Researcher: The target is a DUF1488 domain-containing protein from Roseateles: MRLFKSVDFRHECRVSASATGLAKACVDFSASGALLVWIATVNRSEQVFELEGSTYRADDESEREAVIRAVSMAIDTAIAAA

The starting binder is a nanobody: QVQLVESGGGLVQAGGSLRLSCAASGFTSSGVYLHWYRQAPGKEREWVAAINWGSDTTHYADSVKGRFTISRDNAKNTVYLQMNSLKPEDTAVYYCNVVKLKPGLGSQNYWGQGTQVTVSS

Predicted starting complex, target first:
């Protein structure tokens, strides 16, 4: 089994001027240098969905900050595509 | 097929300005983030800024806040990165990136070939 780090956070969705809402994300990730590979379980209203992706950490970001940034953007993208 | 082409890079003195462009084709603009990343020689690729095409919500790395502005032109399917007050530390190849989500298939990343920015002291 790979060793994963975890981040939990709440994201305020702002997909459009009229679409708002609160999502809770539970994220597992691993790091290889600045590359972070993550899997997120997202709860919004009564909907649960999973997202996955990767991001490069900025020099002025912690791993936690980079994961929150990347997953927040992925949540917005997924909701807009639905 | 998504294609991304960066342009506008060059040599500029510290304190100067450049505007980068990312021309996008092969996708609709709705709901996607377009990102700028950069990679300096001998360093890992680093996130710079992002814009949501649906809402025009913008995000910036702390190292560029107040100096860089991301924007888009709906008519041209083009995203711009206005870079002001440039520092030698901004020297890098700049890439644009789009991520598309496909349910059941995960995320797909599309990258441009990059444009070189060199800031001399």
């Amino acid at each position: 089994m790979r060793l994963f780090k975890s981040v939990d956070f709440r994201h305020e969705c702002r997909v459009s001027a009229s679409a708002t809402g609160l999502a809770k994300a539970c994220v597992d990730f691993s790091a290889s240098g600045a590359l972070l590979v993550w899997i997120a379980t997202v709860n919004r209203s009564e909907q649960v969905f999973e997202l996955e992706g990767s991001t490069y950490r900025a020099d002025d970001e912690s791993e936690r900050e980079a994961v929150i940034r990347a997953v927040s953007m992925a949540i917005d993208t997924a909701i807009a595509a639905a | 097929q998504v294609q991304l082409v960066e342009s506008g890079g060059g040599l500029v003195q510290a304190g100067g300005s450049l505007r980068l462009s990312c021309a996008a084709s092969g996708f609709t603009s709705s709901g996607v983030y377009l990102h700028w990343y950069r990679q300096a020689p001998g360093k890992e690729r680093e996130w710079v800024a992002a814009i949501n095409w649906g809402s025009d919500t913008t995000h910036y790395a702390d190292s560029v806040k107040g100096r860089f502005t991301i924007s888009r032109d709906n008519a041209k399917n083009t995203v711009y990165l206005q870079m002001n007050s440039l520092k030698p530390e901004d020297t890098a190849v700049y890439y644009c990136n789009v991520v598309k989500l496909k349910p059941g298939l995960g995320s797909q990343n599309y990258w441009g070939q990059g444009t070189q920015v060199t800031v001399s002291s």

How does it sit?

Modeller: These structures and outcomes are computed predictions, and real binding may differ. Numbering is sequential along each chain, not an antibody scheme.

The binder's Y33, in CDR1, lies against M73 and D76 of a target helix and hydrogen-bonds to D76. CDR2's A50 and H59 also meet M73, while CDR3's L101 rests on T77 and A78 further along the helix. In the binder's framework, Y37 and R45 meet target Y56, W47 leans on target R69, and K43 forms a salt bridge with target D59.

Researcher: How do you rate Y33L+L101I as a change to the binder?

Modeller: Very harmful, most likely. The mutant has no reliable predicted placement. Leucine cannot make Y33's hydrogen bond to target D76, and isoleucine reshapes the side chain lying on T77 and A78. Either swap could be responsible.

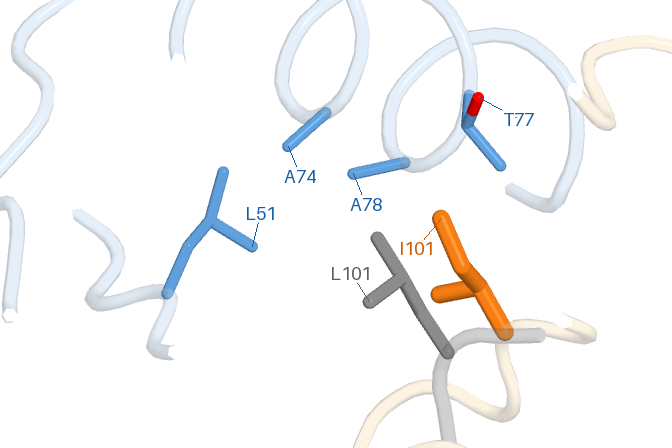
L101I overlaid on the earlier pose near target L51, A74, T77 and A78, with the old side chain gray, the new one orange and target residues blue. These views use one predicted model apiece and draw its polar contacts as dashes; the discussion ignores those that don't recur across predictions.

Researcher: If we swap in G31A, does the binder hold on any differently?

Modeller: Not really; the predicted hold is about the same. G31 in CDR1 only grazes target D76, T77 and A80. With alanine the binder shifts: A31 meets target W38 and makes a backbone hydrogen bond with S54, while binder V99 and L101 reach target L35 and F4. New contacts bring no net gain, so the start remains the working design.

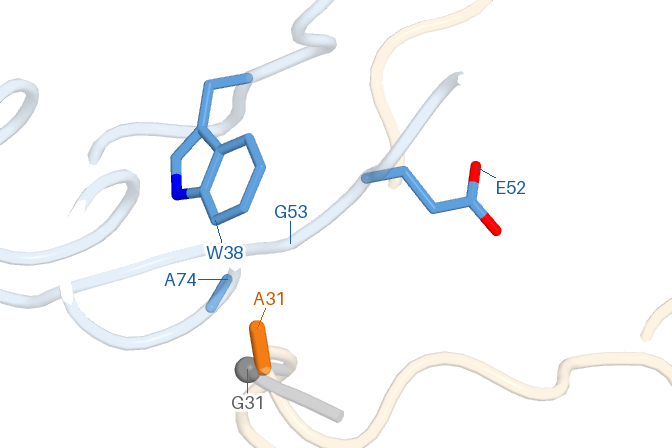
G31A with target W38, E52, G53 and A74.

Researcher: Is T57Y+S107R worth synthesizing for tighter binding?

Modeller: No, it is predicted to bind worse. CDR2's T57 brushes target R14, but tyrosine finds no steady partner. In CDR3, position 107 trades a light touch on target E52 and G53 for packing and a hydrogen bond to target S30's backbone. The binder shifts and its L101 reaches target F4, apparently without compensating.

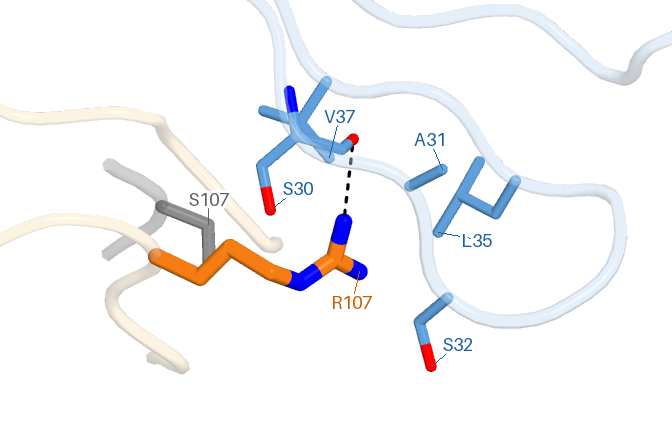
S107R with target S30, A31, S32, L35 and V37.

Researcher: Rate Y33T+S55T.

Modeller: Strongly harmful, most likely, with no dependable pose predicted. Binder S55 has no steady contact to lose, so I suspect the loss of Y33's ring from target M73 and D76, though the swaps are not separated.

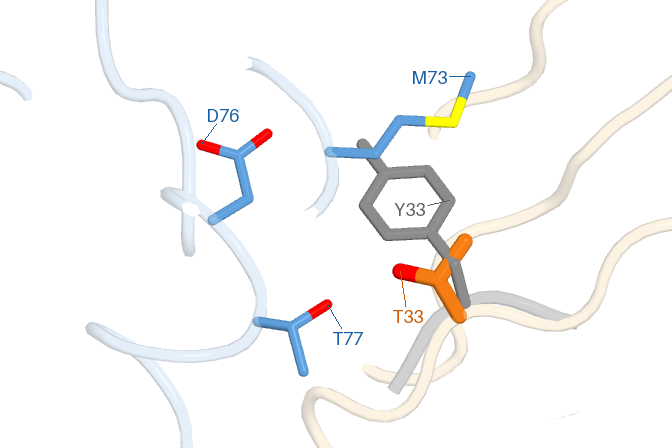
Y33T with target M73, D76 and T77.

Researcher: Does V32N change the hold?

Modeller: Yes, the predicted hold is far weaker, and the placement becomes uncertain. Binder V32 only skims target T77, so contacts explain little. Replacing a branched, nonpolar side chain with a polar amide may disturb CDR1's shape.

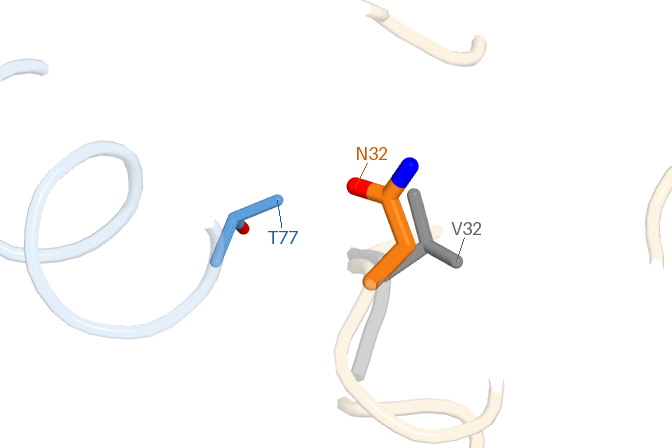
V32N beside target T77.

Researcher: Is H35V worth making?

Modeller: No, it is expected to bind far worse. Binder H35 lightly touches target M73, and with valine no clear pose emerges. The histidine may support neighbouring binder side chains more than that slight contact suggests.

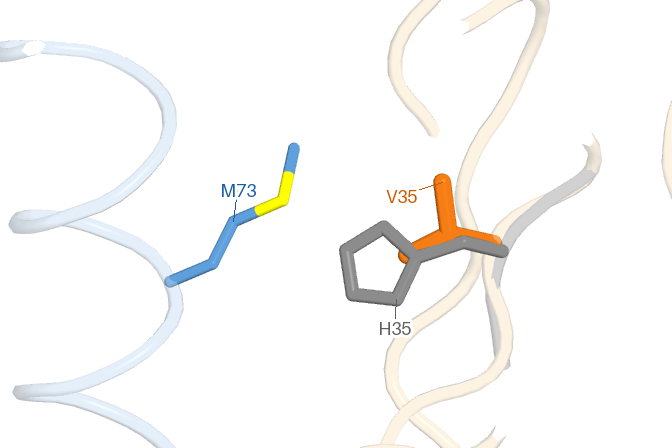
H35V beside target M73.

Researcher: How does Y33D+T57Q rate?

Modeller: Very harmful, by prediction, and the binder cannot be placed reliably. Aspartate is much shorter than the tyrosine that covers target M73, and it would bring a negative charge toward target D76. Binder T57 has only its faint contact with target R14 to lose, though its swap may contribute.

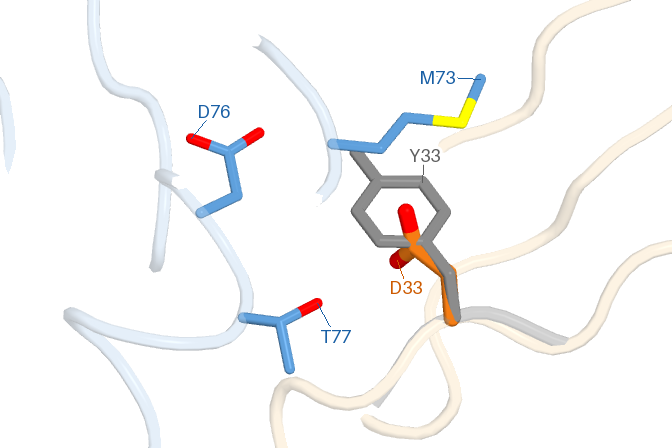
Y33D with target M73, D76 and T77.

Researcher: With A50P, does the binder grip differently?

Modeller: Yes, its modelled grip is far worse. Binder A50 sits against target M73, and the mutant has no settled placement. Proline restricts the backbone and removes an amide hydrogen, which may distort the start of CDR2.

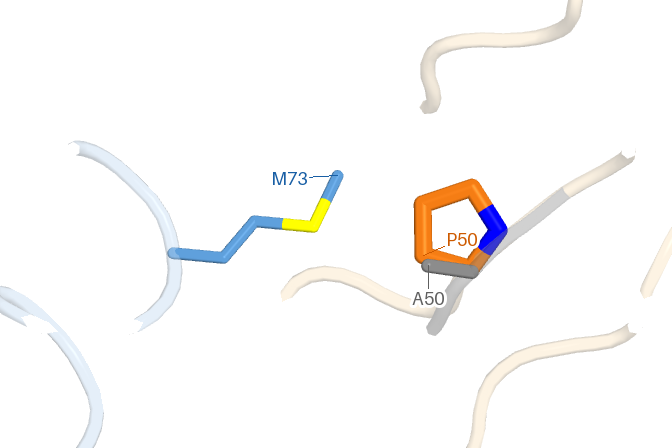
A50P beside target M73.

Researcher: Would G31L+A50D be worth synthesizing?

Modeller: No, predicted binding is far worse, with no trustworthy pose. Aspartate would put a charge against the target's nonpolar M73, and leucine adds bulk where glycine just clears the helix. Either could hurt.

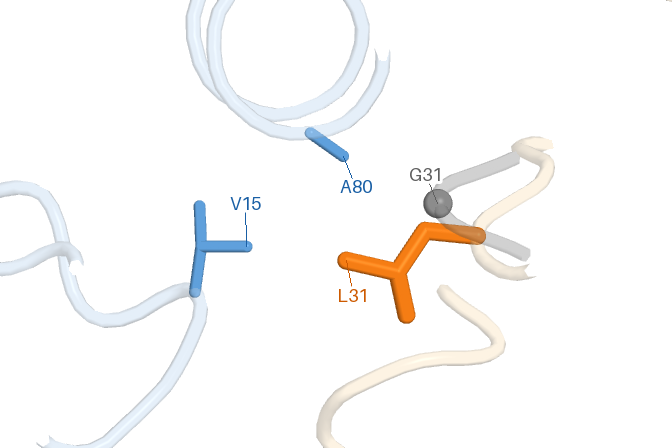
G31L with target V15 and A80.

Researcher: What is your rating of Y33E+G106I?

Modeller: Strongly harmful, most likely, and the predicted pose is unresolved. Glutamate replaces the ring on target M73 with a negative charge near D76, a plausible repulsion. Binder G106 only grazes target E52, and that swap's share is unknown.

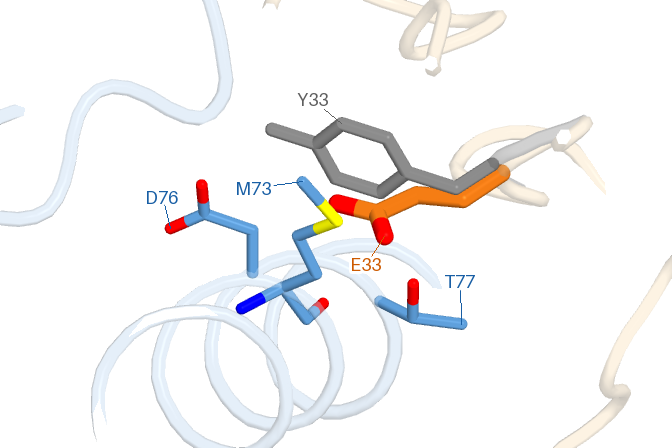
Y33E with target M73, D76 and T77.

Researcher: If we swap in L105G, is the hold any different?

Modeller: Yes, it is predicted to hold on better. L105 in CDR3 has no lasting contact with the target, whereas G105 makes a backbone-to-backbone hydrogen bond with E52, on a target strand. Glycine can adopt backbone angles that other residues resist, which may let the loop lie along that strand. This mutant becomes the working design.

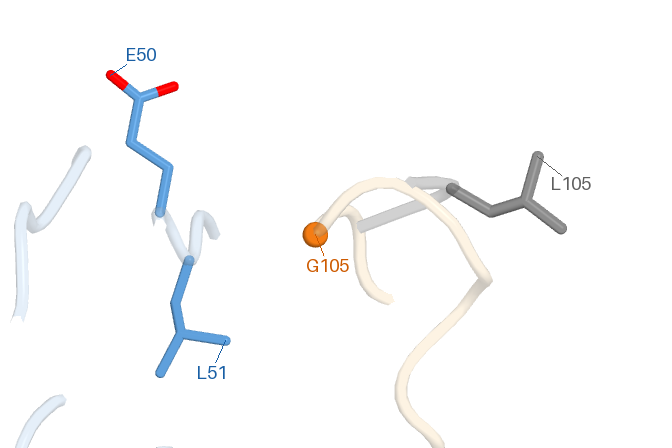
L105G with target E50 and L51.

Researcher: Is S107F worth making on that background?

Modeller: No, it is expected to bind far worse. In the working design, binder S107 hydrogen-bonds to the backbone of target E52. Phenylalanine has no hydroxyl to make that bond, and its ring may crowd the strand, which could explain why no convincing pose appears.

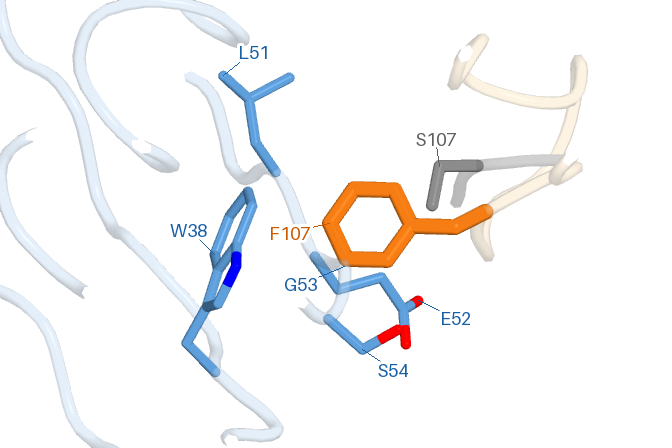
S107F with target W38, L51, E52, G53 and S54.

Researcher: Rate G105R+S107F.

Modeller: Very harmful, most likely, with the modelled placement in doubt. Both binder residues that hydrogen-bond to target E52's backbone become bulky. S107F is already very damaging alone, so all this shows about arginine at 105 is that it offers no rescue.

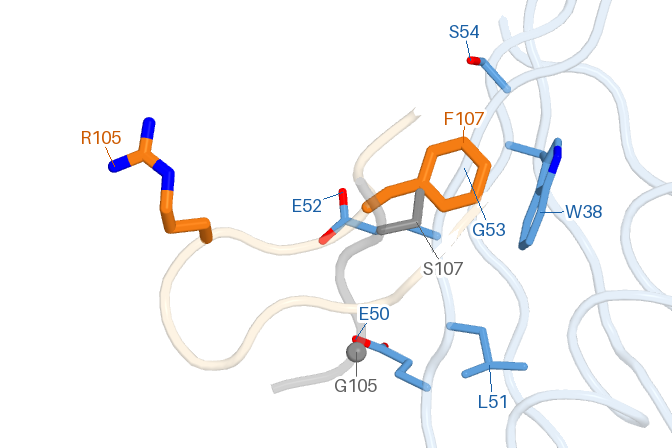
G105R and S107F with target W38, E50, L51, E52, G53 and S54.

Researcher: Does H35V+G105V hold the target any differently?

Modeller: Yes, its predicted hold is far weaker, and it sits in a different pose. Binder H35 rests against target M73 in the working design, but V35 only brushes target Y56. Position 105 gives up its backbone bond with target E52 for a glancing contact with L3. H35V also does badly alone in the starting design, so G105V cannot be singled out.

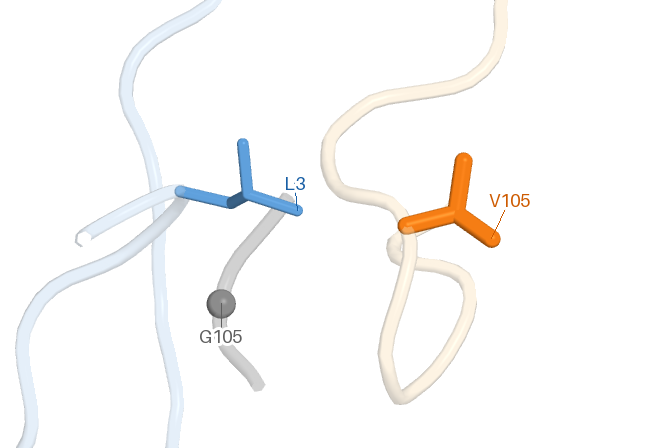
G105V beside target L3.

Researcher: Should I synthesize Y33D+N109G for tighter binding?

Modeller: No, computed binding is far worse, with no definite pose. Aspartate again removes the ring from target M73 and would set like charges together at D76. Binder N109 only skims target S54; glycine there might loosen CDR3, but its effect is not isolated.

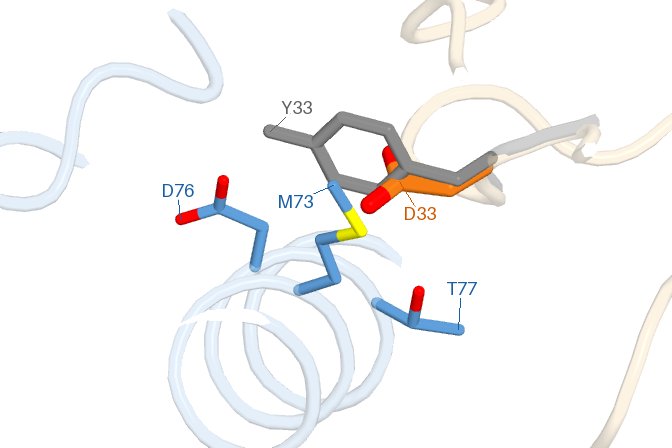
Y33D with target M73, D76 and T77.

Researcher: How do you rate V32T+T57I?

Modeller: Beneficial, by prediction. Binder T57 has no steady partner in the working design, while I57 settles against V15 in a target loop, a good match of nonpolar side chains. Binder T32 grazes target T77 just as valine does. Unlike asparagine, threonine keeps valine's shape, which may be why it is tolerated. The new packing is the likelier source of the gain, though the swaps come together. Both join L105G in the working design.

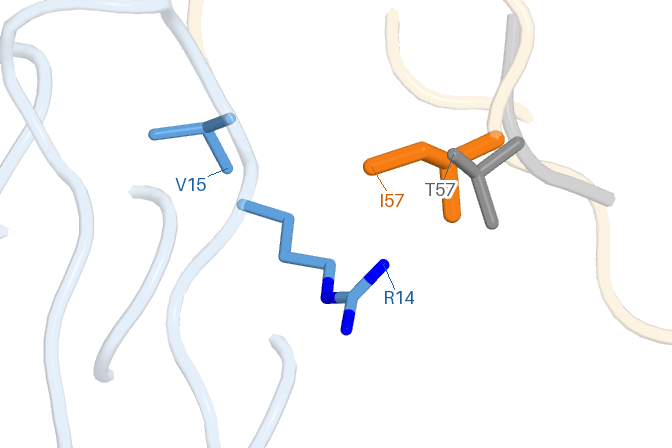
T57I with target R14 and V15.

Researcher: With G31K+G105T, does the hold change?

Modeller: Yes, the modelled hold is far worse. In the working design, binder G31's backbone hydrogen-bonds to target T77, and G105's to target E52. The mutant instead rests K31 on target A80 and T105 on target E50. That side-chain packing seems a poor exchange for the backbone bonds, but I cannot say which swap costs more.

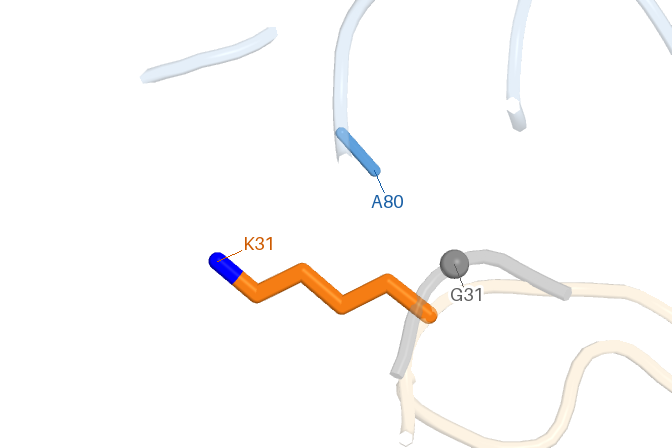
G31K beside target A80.

Researcher: Is K100V+G106R worth synthesizing?

Modeller: Yes, likely worth it, as predicted binding improves. Binder G106 hardly reaches target E52, whereas R106 lies against it. A positive side chain should suit that glutamate, though no salt bridge is predicted. Binder position 100 has no steady target contact before or after, so any effect of valine is probably indirect.

Elsewhere in CDR3, L101 now meets target L51, S107 adds a backbone-to-backbone hydrogen bond with target E52, and N109 hydrogen-bonds to target S54. Either swap could be helping to seat the loop, and both are kept.

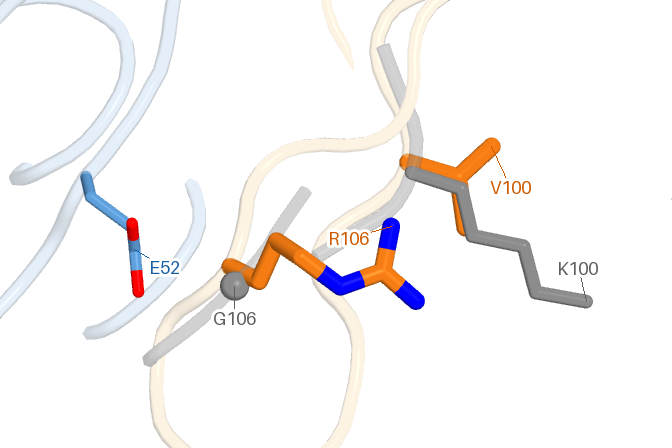
K100V and G106R with target E52.

Researcher: Which design is best overall?

Modeller: The one carrying V32T+T57I+K100V+L105G+G106R. It is predicted to bind far better than the start, and its interface is modelled with confidence. Its sequence is: QVQLVESGGGLVQAGGSLRLSCAASGFTSSGTYLHWYRQAPGKEREWVAAINWGSDITHYADSVKGRFTISRDNAKNTVYLQMNSLKPEDTAVYYCNVVVLKPGGRSQNYWGQGTQVTVSS

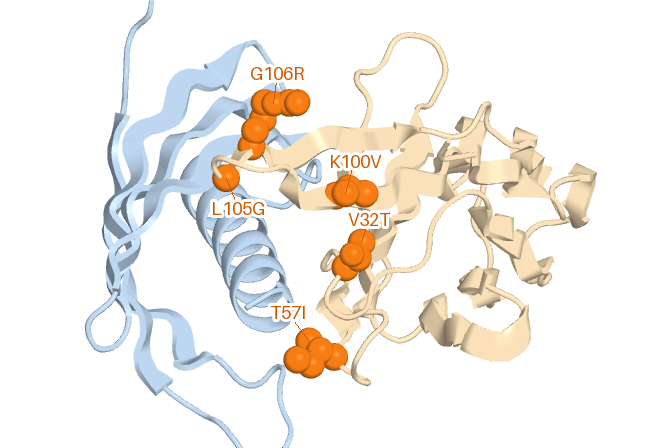
The whole final complex, with the target pale blue, the binder pale orange and the side chains that differ from the start as orange spheres.

Researcher: What does this target want from a binder?

Modeller: On the target's helix, the predictions favor binder Y33, with a ring for target M73 and a hydrogen bond to D76. Binder H35, a small A50 and H59 also surround M73, and nonpolar L101 spans target L51, T77 and A78.

Along the target's strand, they favor a CDR3 that bonds to E52's backbone through glycine at 105 and serine at 107, with R106 lying on E52 and N109 bonding to target S54. Isoleucine at binder 57 accompanies a gain, though its contact with target V15 is not evident in the final complex. Framework contacts persist, including binder Y37 and R45 on target Y56, W47 on target R69 and K43 with target D59, but no mutant tests them.

The predictions argue most directly against asparagine at binder 32, valine at 35, proline at 50 and phenylalanine at 107. Paired swaps also warn against replacing Y33, putting a charge at 50, placing a large side chain at 31 or giving up glycine at 105.